Mutations in an antibody Fv modelled against a glycosyl transferase family 3 N-terminal domain-containing protein

A phenylalanine on one of the target's helices meets three loops of the starting antibody at once. The target is a glycosyl transferase family 3 N-terminal domain-containing protein from unclassified candidate division NC10. Every structure here, and every gain, loss or lack of change, is computed rather than measured.

Target sequence: MEENGIVELTRDEIVEMIERGAKHRLNMSARQLVEAYRSGRLENPGAVADLLAFASLLLESDPLFVPA

Starting Fv: VH: EVKLLESGGGLVKPGGSLKLSCTASGIDFDEDTMSWVRQIPEKRLEWVASILYNGHAIYPDSVAGRFTISRDNVRNILYLQMSSLRSEDTALYYCARGFSFDYWGQGTLVTVSS VL: DIVMTQAAFSNPVTLGTSASISCRSTKSLLQGGRPIIFYWYLQKPGQSPQLLIYQISDRYSGVPNRFSSSGSGTDFTLRISRVEAEDVGVYYCAQQLGLLLTFGGGTKLEIK

Numbering is sequential along each chain. Antibody residues are labelled heavy or light, and unlabelled residues are the target's. The phenylalanine, Phe54, touches heavy Leu52, heavy Phe99 and light Leu99. Farther out, heavy Glu31 forms a salt bridge with Arg20, light Arg34 forms another with Glu60, and light Pro35 rests against Tyr37, Leu52 and Ala55. Each variant is made from and compared with the template, the best design so far.

Heavy Thr33→Arg in CDR-H1, together with heavy Tyr53→Pro in CDR-H2, is computed to be unfavorable. In the template the threonine grazes Asp50 and the tyrosine lies against Arg20. The variant cannot be placed reliably on the target, so its contacts are unknown. Arginine could crowd the interface and proline could distort its loop, but neither mutation can be singled out.

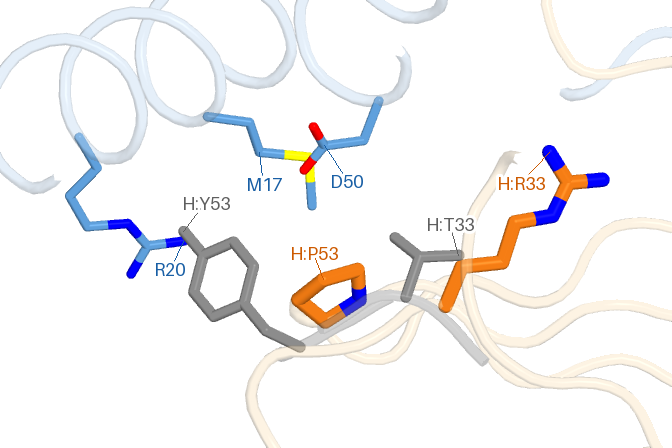
Heavy Thr33→Arg and Tyr53→Pro, with old side chains in gray, new ones in orange, and target Met17, Arg20 and Asp50 in blue. Throughout, dashed lines are the polar contacts of just the one model drawn; the text counts only contacts that most of the models share.

With light Leu97→Arg in CDR-L3, the Fv is expected to be a stronger binder. Neither side chain keeps a consistent contact with the target, so the contacts do not explain the gain. This variant becomes the template.

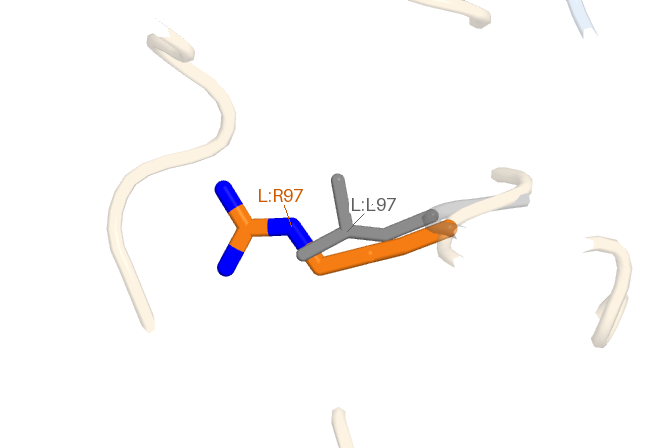
Light Leu97→Arg, with no target residue near enough to be drawn.

Combining light Gln31→Phe in CDR-L1 with the framework mutation light Tyr54→Arg gives what is expected to be a weaker binder. The glutamine skims Ser56 and Glu60, the phenylalanine only Glu60. The tyrosine lies along Asn44, Pro45 and Gly46, hydrogen bonding to Asn44 and the Gly46 backbone. Arginine keeps the Gly46 interactions and reaches Ala47 but gives up Asn44 and Pro45. Although some contacts form elsewhere, light Arg34 also loses its packing against Glu60 and Phe65. Either mutation could be responsible.

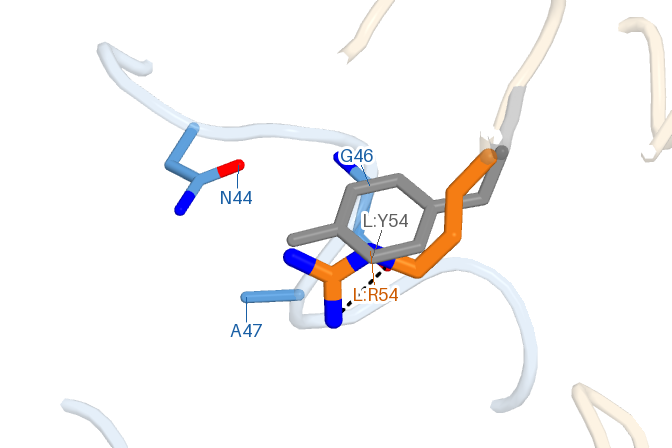
Light Tyr54→Arg beside target Asn44, Gly46 and Ala47, with the old binder superposed on the new pose.

The pair heavy Glu31→Leu in CDR-H1 and light Ile36→Phe in CDR-L1 is computed to be unfavorable. Leucine keeps the glutamate's contact with His24 but no longer engages Arg20, while light position 36 only brushes Tyr37 with either side chain. Light Gln55 shifts from Leu52 to Tyr37, and light Tyr54 loses its bond to Asn44. Leaving Arg20 with no partner at heavy position 31 may contribute, although the two mutations are not separated.

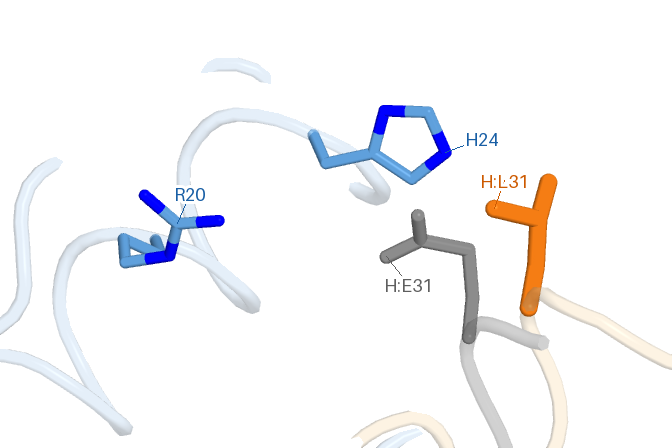
Heavy Glu31→Leu with target Arg20 and His24.

A variant carrying heavy Leu52→Met in CDR-H2 and light Leu100→Phe in CDR-L3 is computed to be neutral. Methionine holds on to Phe54 but not Met17, and the new phenylalanine loses the contacts that light Leu100 makes with Asn4 and Gly5. New interactions, of heavy Glu31 with Arg25 and heavy Thr33 with Asp50, may offset these losses. Neither mutation is retained.

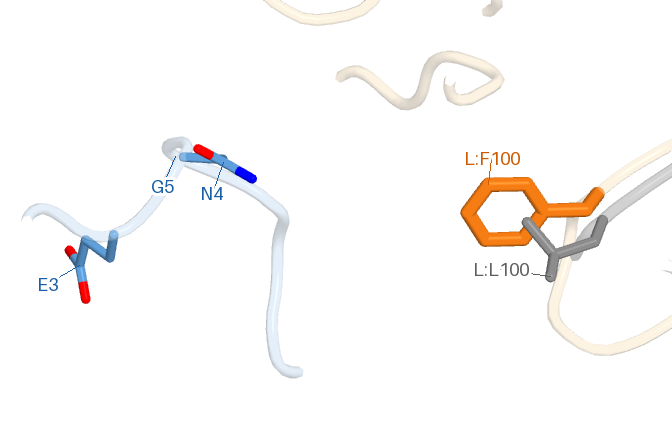
Light Leu100→Phe near target Glu3, Asn4 and Gly5.

Light Asp58→Tyr, in CDR-L2, leaves predicted binding about the same. Both side chains rest against Pro45, so the larger ring appears to find no new partner and the negative charge seems dispensable. The template keeps the aspartate.

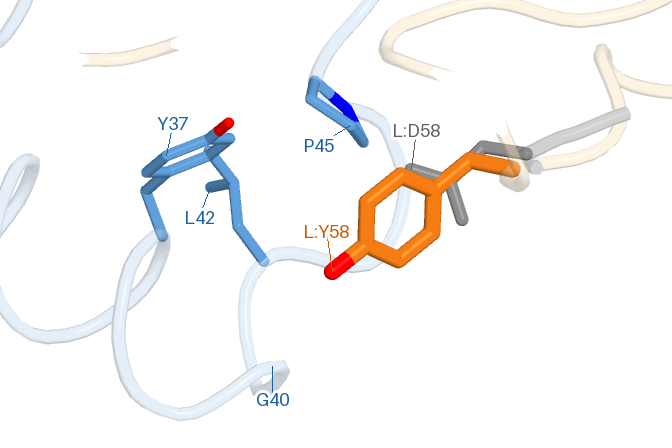
Light Asp58→Tyr with target Tyr37, Gly40, Leu42 and Pro45.

The CDR-L1 mutation light Gly33→Tyr is computed to make little difference. Where glycine only approaches Arg38 and Phe65, tyrosine lies against both and adds a backbone hydrogen bond with Glu60. Its neighbor, light Arg34, loses a bond to the Ser56 backbone, which suggests an exchange of interactions with no net benefit. The glycine stays.

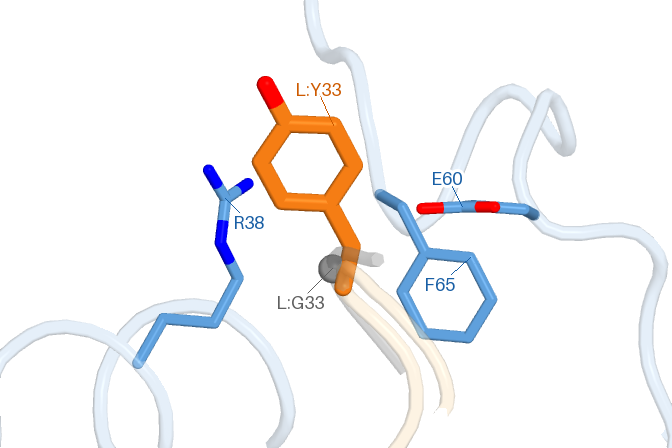
Light Gly33→Tyr with target Arg38, Glu60 and Phe65.

With heavy Tyr59→Ile in CDR-H2, the Fv is expected to bind about as well as the template. In this template the tyrosine makes only glancing contact with Gly5, as does isoleucine. The ring probably contributes little at this edge of the site, and the mutation is not kept.

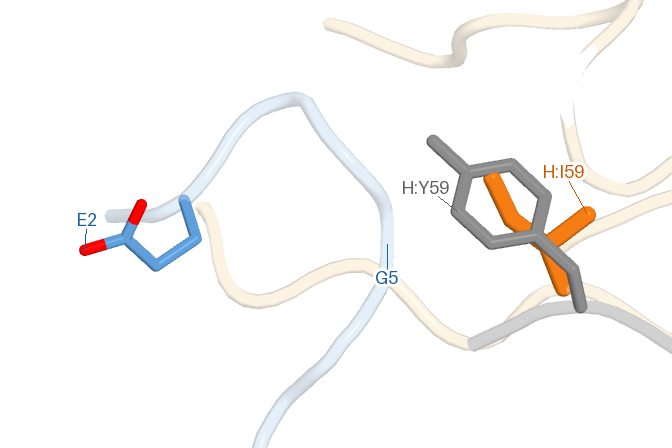
Heavy Tyr59→Ile near target Glu2 and Gly5.

Heavy Tyr59→Arg combined with light Tyr54→Ile is computed to be neutral. Arginine reaches the target's N-terminal loop, lying against Glu3 and Asn4 and donating a hydrogen bond to the Glu3 backbone. Isoleucine still covers Pro45 and Gly46 but lacks the tyrosine's hydrogen bonds to Asn44 and Gly46. A gain on the heavy chain may balance a loss on the light chain, or both may be minor. The template is unchanged.

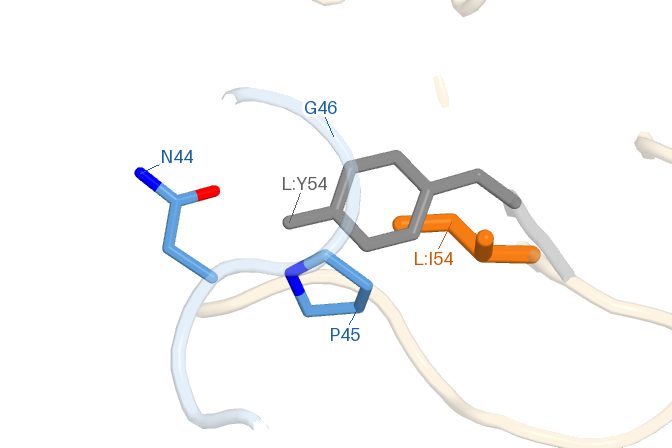
Light Tyr54→Ile with target Asn44, Pro45 and Gly46.

Light Pro35→Leu in CDR-L1 has no clear effect on predicted binding. Proline sits among Tyr37, Leu52, Ala55, Ser56 and Phe65, and leucine keeps all but Leu52 and Phe65. Light Arg34 loses its bonds to the Ser56 and Leu58 backbones, while light Gly32 gains one with Ser56 and heavy Ser100 one with Gly46. This largely nonpolar patch seems to accept another nonpolar residue, but the proline remains in the template.

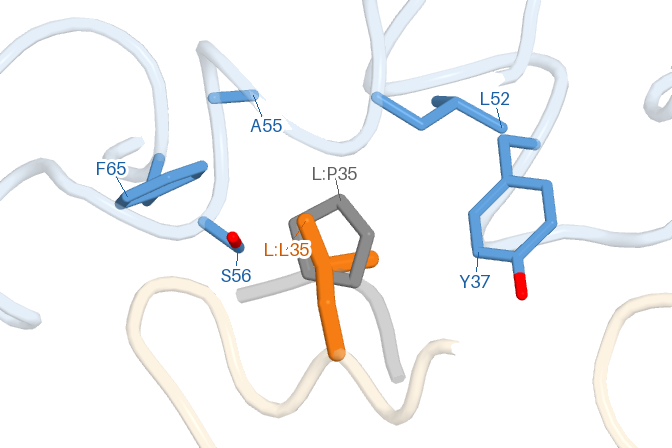
Light Pro35→Leu among target Tyr37, Leu52, Ala55, Ser56 and Phe65.

On its own, light Gln31→Leu is computed to be unfavorable. The marginal contact with Glu60 persists, but the one with Ser56 disappears. Light Pro35 also leaves Ser56, while light Gln55 gains contact with Tyr37. As the earlier variant with phenylalanine here also fares worse, a polar side chain may help seat CDR-L1, though such faint contacts are thin evidence for a mechanism.

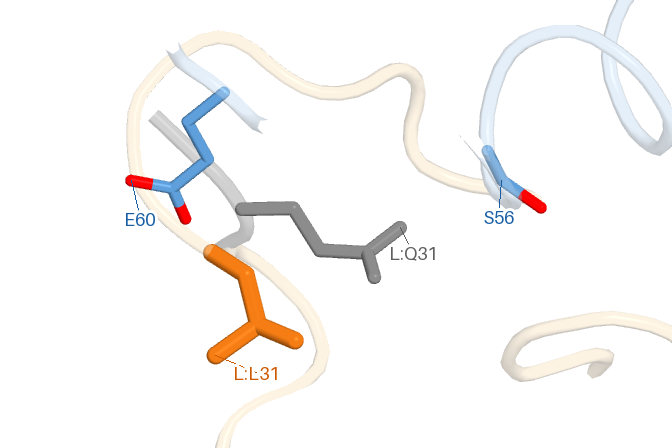
Light Gln31→Leu with target Ser56 and Glu60.

The variant with heavy His56→Lys and heavy Ile58→Leu, both in CDR-H2, is expected to be a stronger binder. Histidine touches only Leu9, whereas lysine lies along Val7 and Leu9 and forms a salt bridge with Glu13. Its long hydrocarbon stem and charged tip suit a nonpolar surface next to an acid. Heavy position 58 trades a faint contact with Gly5 for one with Val7. Nearby, heavy Tyr53 bonds to the Met17 backbone, heavy Glu31 gains a backbone bond with Arg25, and heavy Thr33 settles against Asp50. The salt bridge is a plausible contributor, but the gain belongs to the pair, and both mutations enter the template.

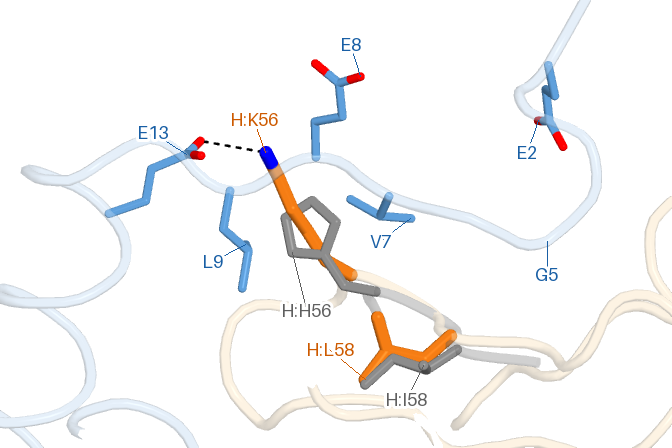
Heavy His56→Lys and Ile58→Leu with target Glu2, Gly5, Val7, Glu8, Leu9 and Glu13.

Light Gln96→Ile in CDR-L3 is computed to be unfavorable. Either side chain only grazes Ala53, so the local contacts offer no explanation. The effect may be indirect: heavy Thr33 loses its packing against Asp50, and heavy Tyr53 loses its Met17 bond and Leu51 contact, although heavy Asp32 gains a salt bridge with Arg25.

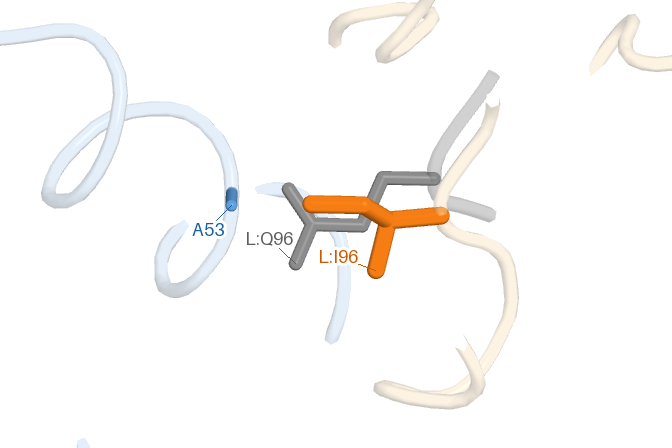
Light Gln96→Ile beside target Ala53.

An Fv bearing heavy Asp32→Thr in CDR-H1 and light Pro35→Glu is expected to be a weaker binder. Threonine loses the aspartate's slight contact with Arg25. Glutamate keeps Tyr37 but gives up Leu52, Ala55 and Ser56, and CDR-H1 loses hydrogen bonds with Arg25 and Asp50. A carboxylate is costly to bury against nonpolar residues, which would fit the tolerance of leucine at light position 35, but the heavy mutation may share the blame.

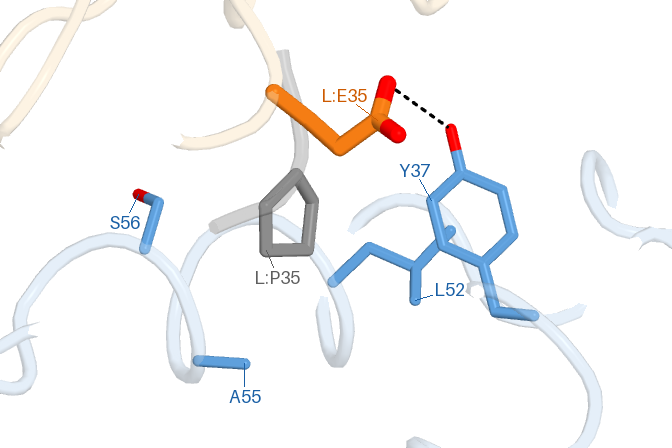
Light Pro35→Glu with target Tyr37, Leu52, Ala55 and Ser56.

Light Gln31→Leu, now made in the template containing heavy Lys56 and heavy Leu58, is again computed to be unfavorable. As before, leucine brushes Glu60 and loses Ser56. This time heavy Glu31 loses its bond with Arg25 and heavy Thr33 its hold on Asp50, while heavy Asp32 pairs with Arg25. The same outcome in two backgrounds supports a preference for glutamine over leucine, even though the distant changes differ.

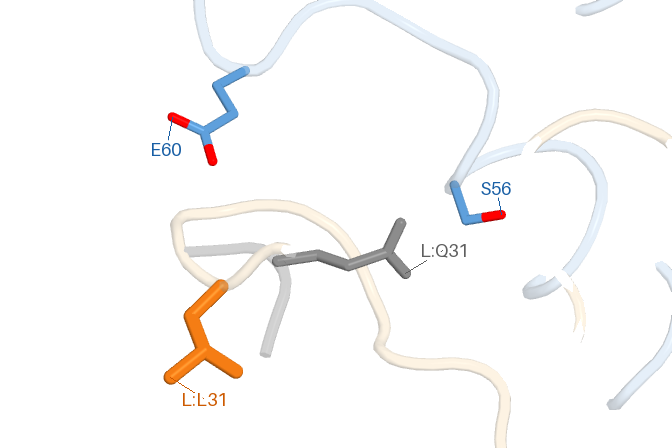
Light Gln31→Leu next to target Ser56 and Glu60.

Heavy Glu31→Met is computed to be neutral. Methionine replaces the salt bridge to Arg20 with packing against that residue and preserves the His24 contact and the backbone bond with Arg25, though heavy Thr33 loses its packing against Asp50. The charge therefore seems dispensable. Contact with Arg20, which leucine lacks in the earlier paired variant, may matter more. The template keeps the glutamate.

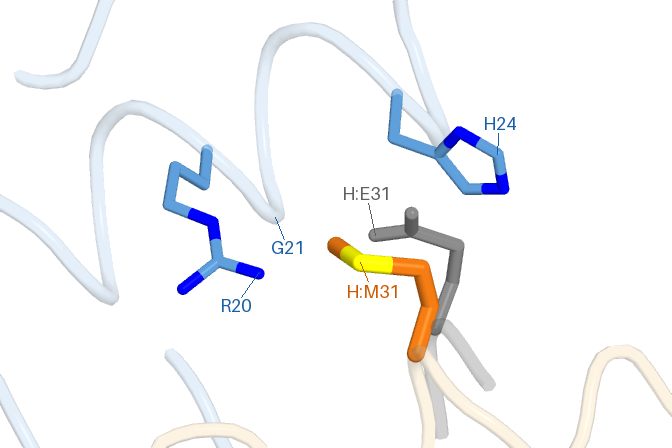
Heavy Glu31→Met with target Arg20, Gly21 and His24.

With heavy Phe99→Leu in CDR-H3, the Fv is expected to be a stronger binder. Phenylalanine lies against Asp50, Ala53 and Phe54. Leucine gives up Ala53, but both it and heavy Ser100 now make backbone hydrogen bonds with Asp50. Heavy Leu58 closes on Val7 and light Ile37 on Ser56, while heavy Thr33 releases Asp50 and heavy Tyr53 releases Leu51. The smaller side chain probably lets the loop backbone approach Asp50 while still covering Phe54. The mutation is kept.

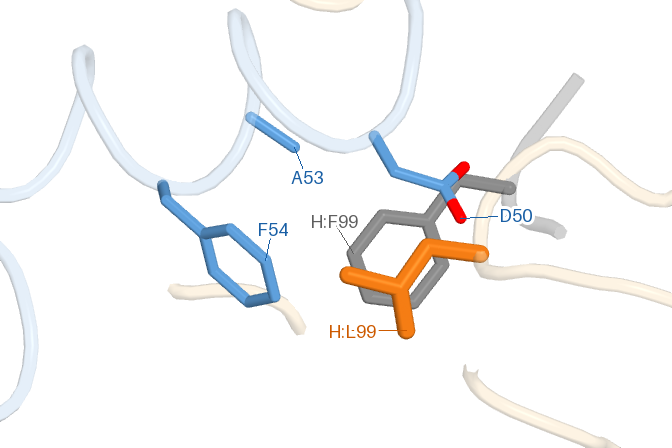
Heavy Phe99→Leu with target Asp50, Ala53 and Phe54.

The best design overall carries light Leu97→Arg, heavy His56→Lys, heavy Ile58→Leu and heavy Phe99→Leu. It is expected to be a far stronger binder than the starting Fv, and its interface is predicted with moderate confidence.

Final Fv: VH: EVKLLESGGGLVKPGGSLKLSCTASGIDFDEDTMSWVRQIPEKRLEWVASILYNGKALYPDSVAGRFTISRDNVRNILYLQMSSLRSEDTALYYCARGLSFDYWGQGTLVTVSS VL: DIVMTQAAFSNPVTLGTSASISCRSTKSLLQGGRPIIFYWYLQKPGQSPQLLIYQISDRYSGVPNRFSSSGSGTDFTLRISRVEAEDVGVYYCAQQRGLLLTFGGGTKLEIK

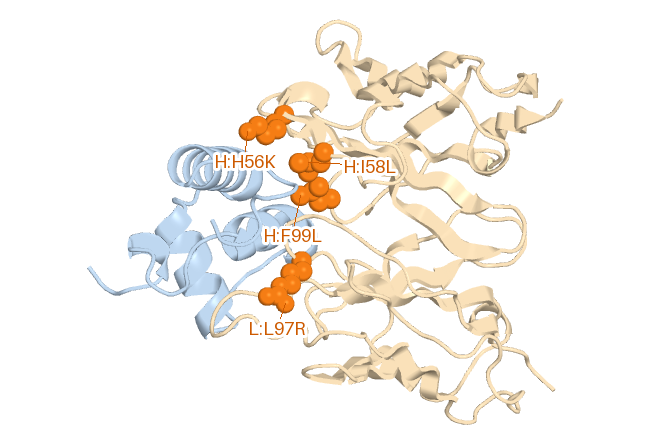
The whole final complex, with the target in pale blue, the Fv in pale orange and side chains that differ from the start as orange spheres.

The predictions favor a nonpolar center with polar partners around it. Heavy Leu52, heavy Tyr53, heavy Leu99 and light Leu99 surround Phe54, while light Pro35 and light Ile37 cover the helix from Leu52 to Ser56. At heavy position 99, leucine is preferred to phenylalanine, apparently because it allows backbone bonding with Asp50. Lysine and leucine are favored together at heavy positions 56 and 58, where they cover Val7 and Leu9 and bring a positive charge to Glu13. Arginine is favored over leucine at light position 97, for reasons the contacts do not reveal.

At the rim, the modelled salt bridges join heavy Glu31 to Arg20, heavy Asp32 to Arg25 and light Arg34 to Glu2, although methionine serves about as well at heavy position 31. Added aromatic bulk at light positions 33 and 58 brings no computed benefit. The predictions argue against replacing light Gln31 with leucine or light Gln96 with isoleucine, however little those glutamines touch the target. With less certainty, since each comes from a paired variant, they also discourage a negative charge at light position 35, arginine at light position 54 or heavy position 33, leucine at heavy position 31, and proline at heavy position 53.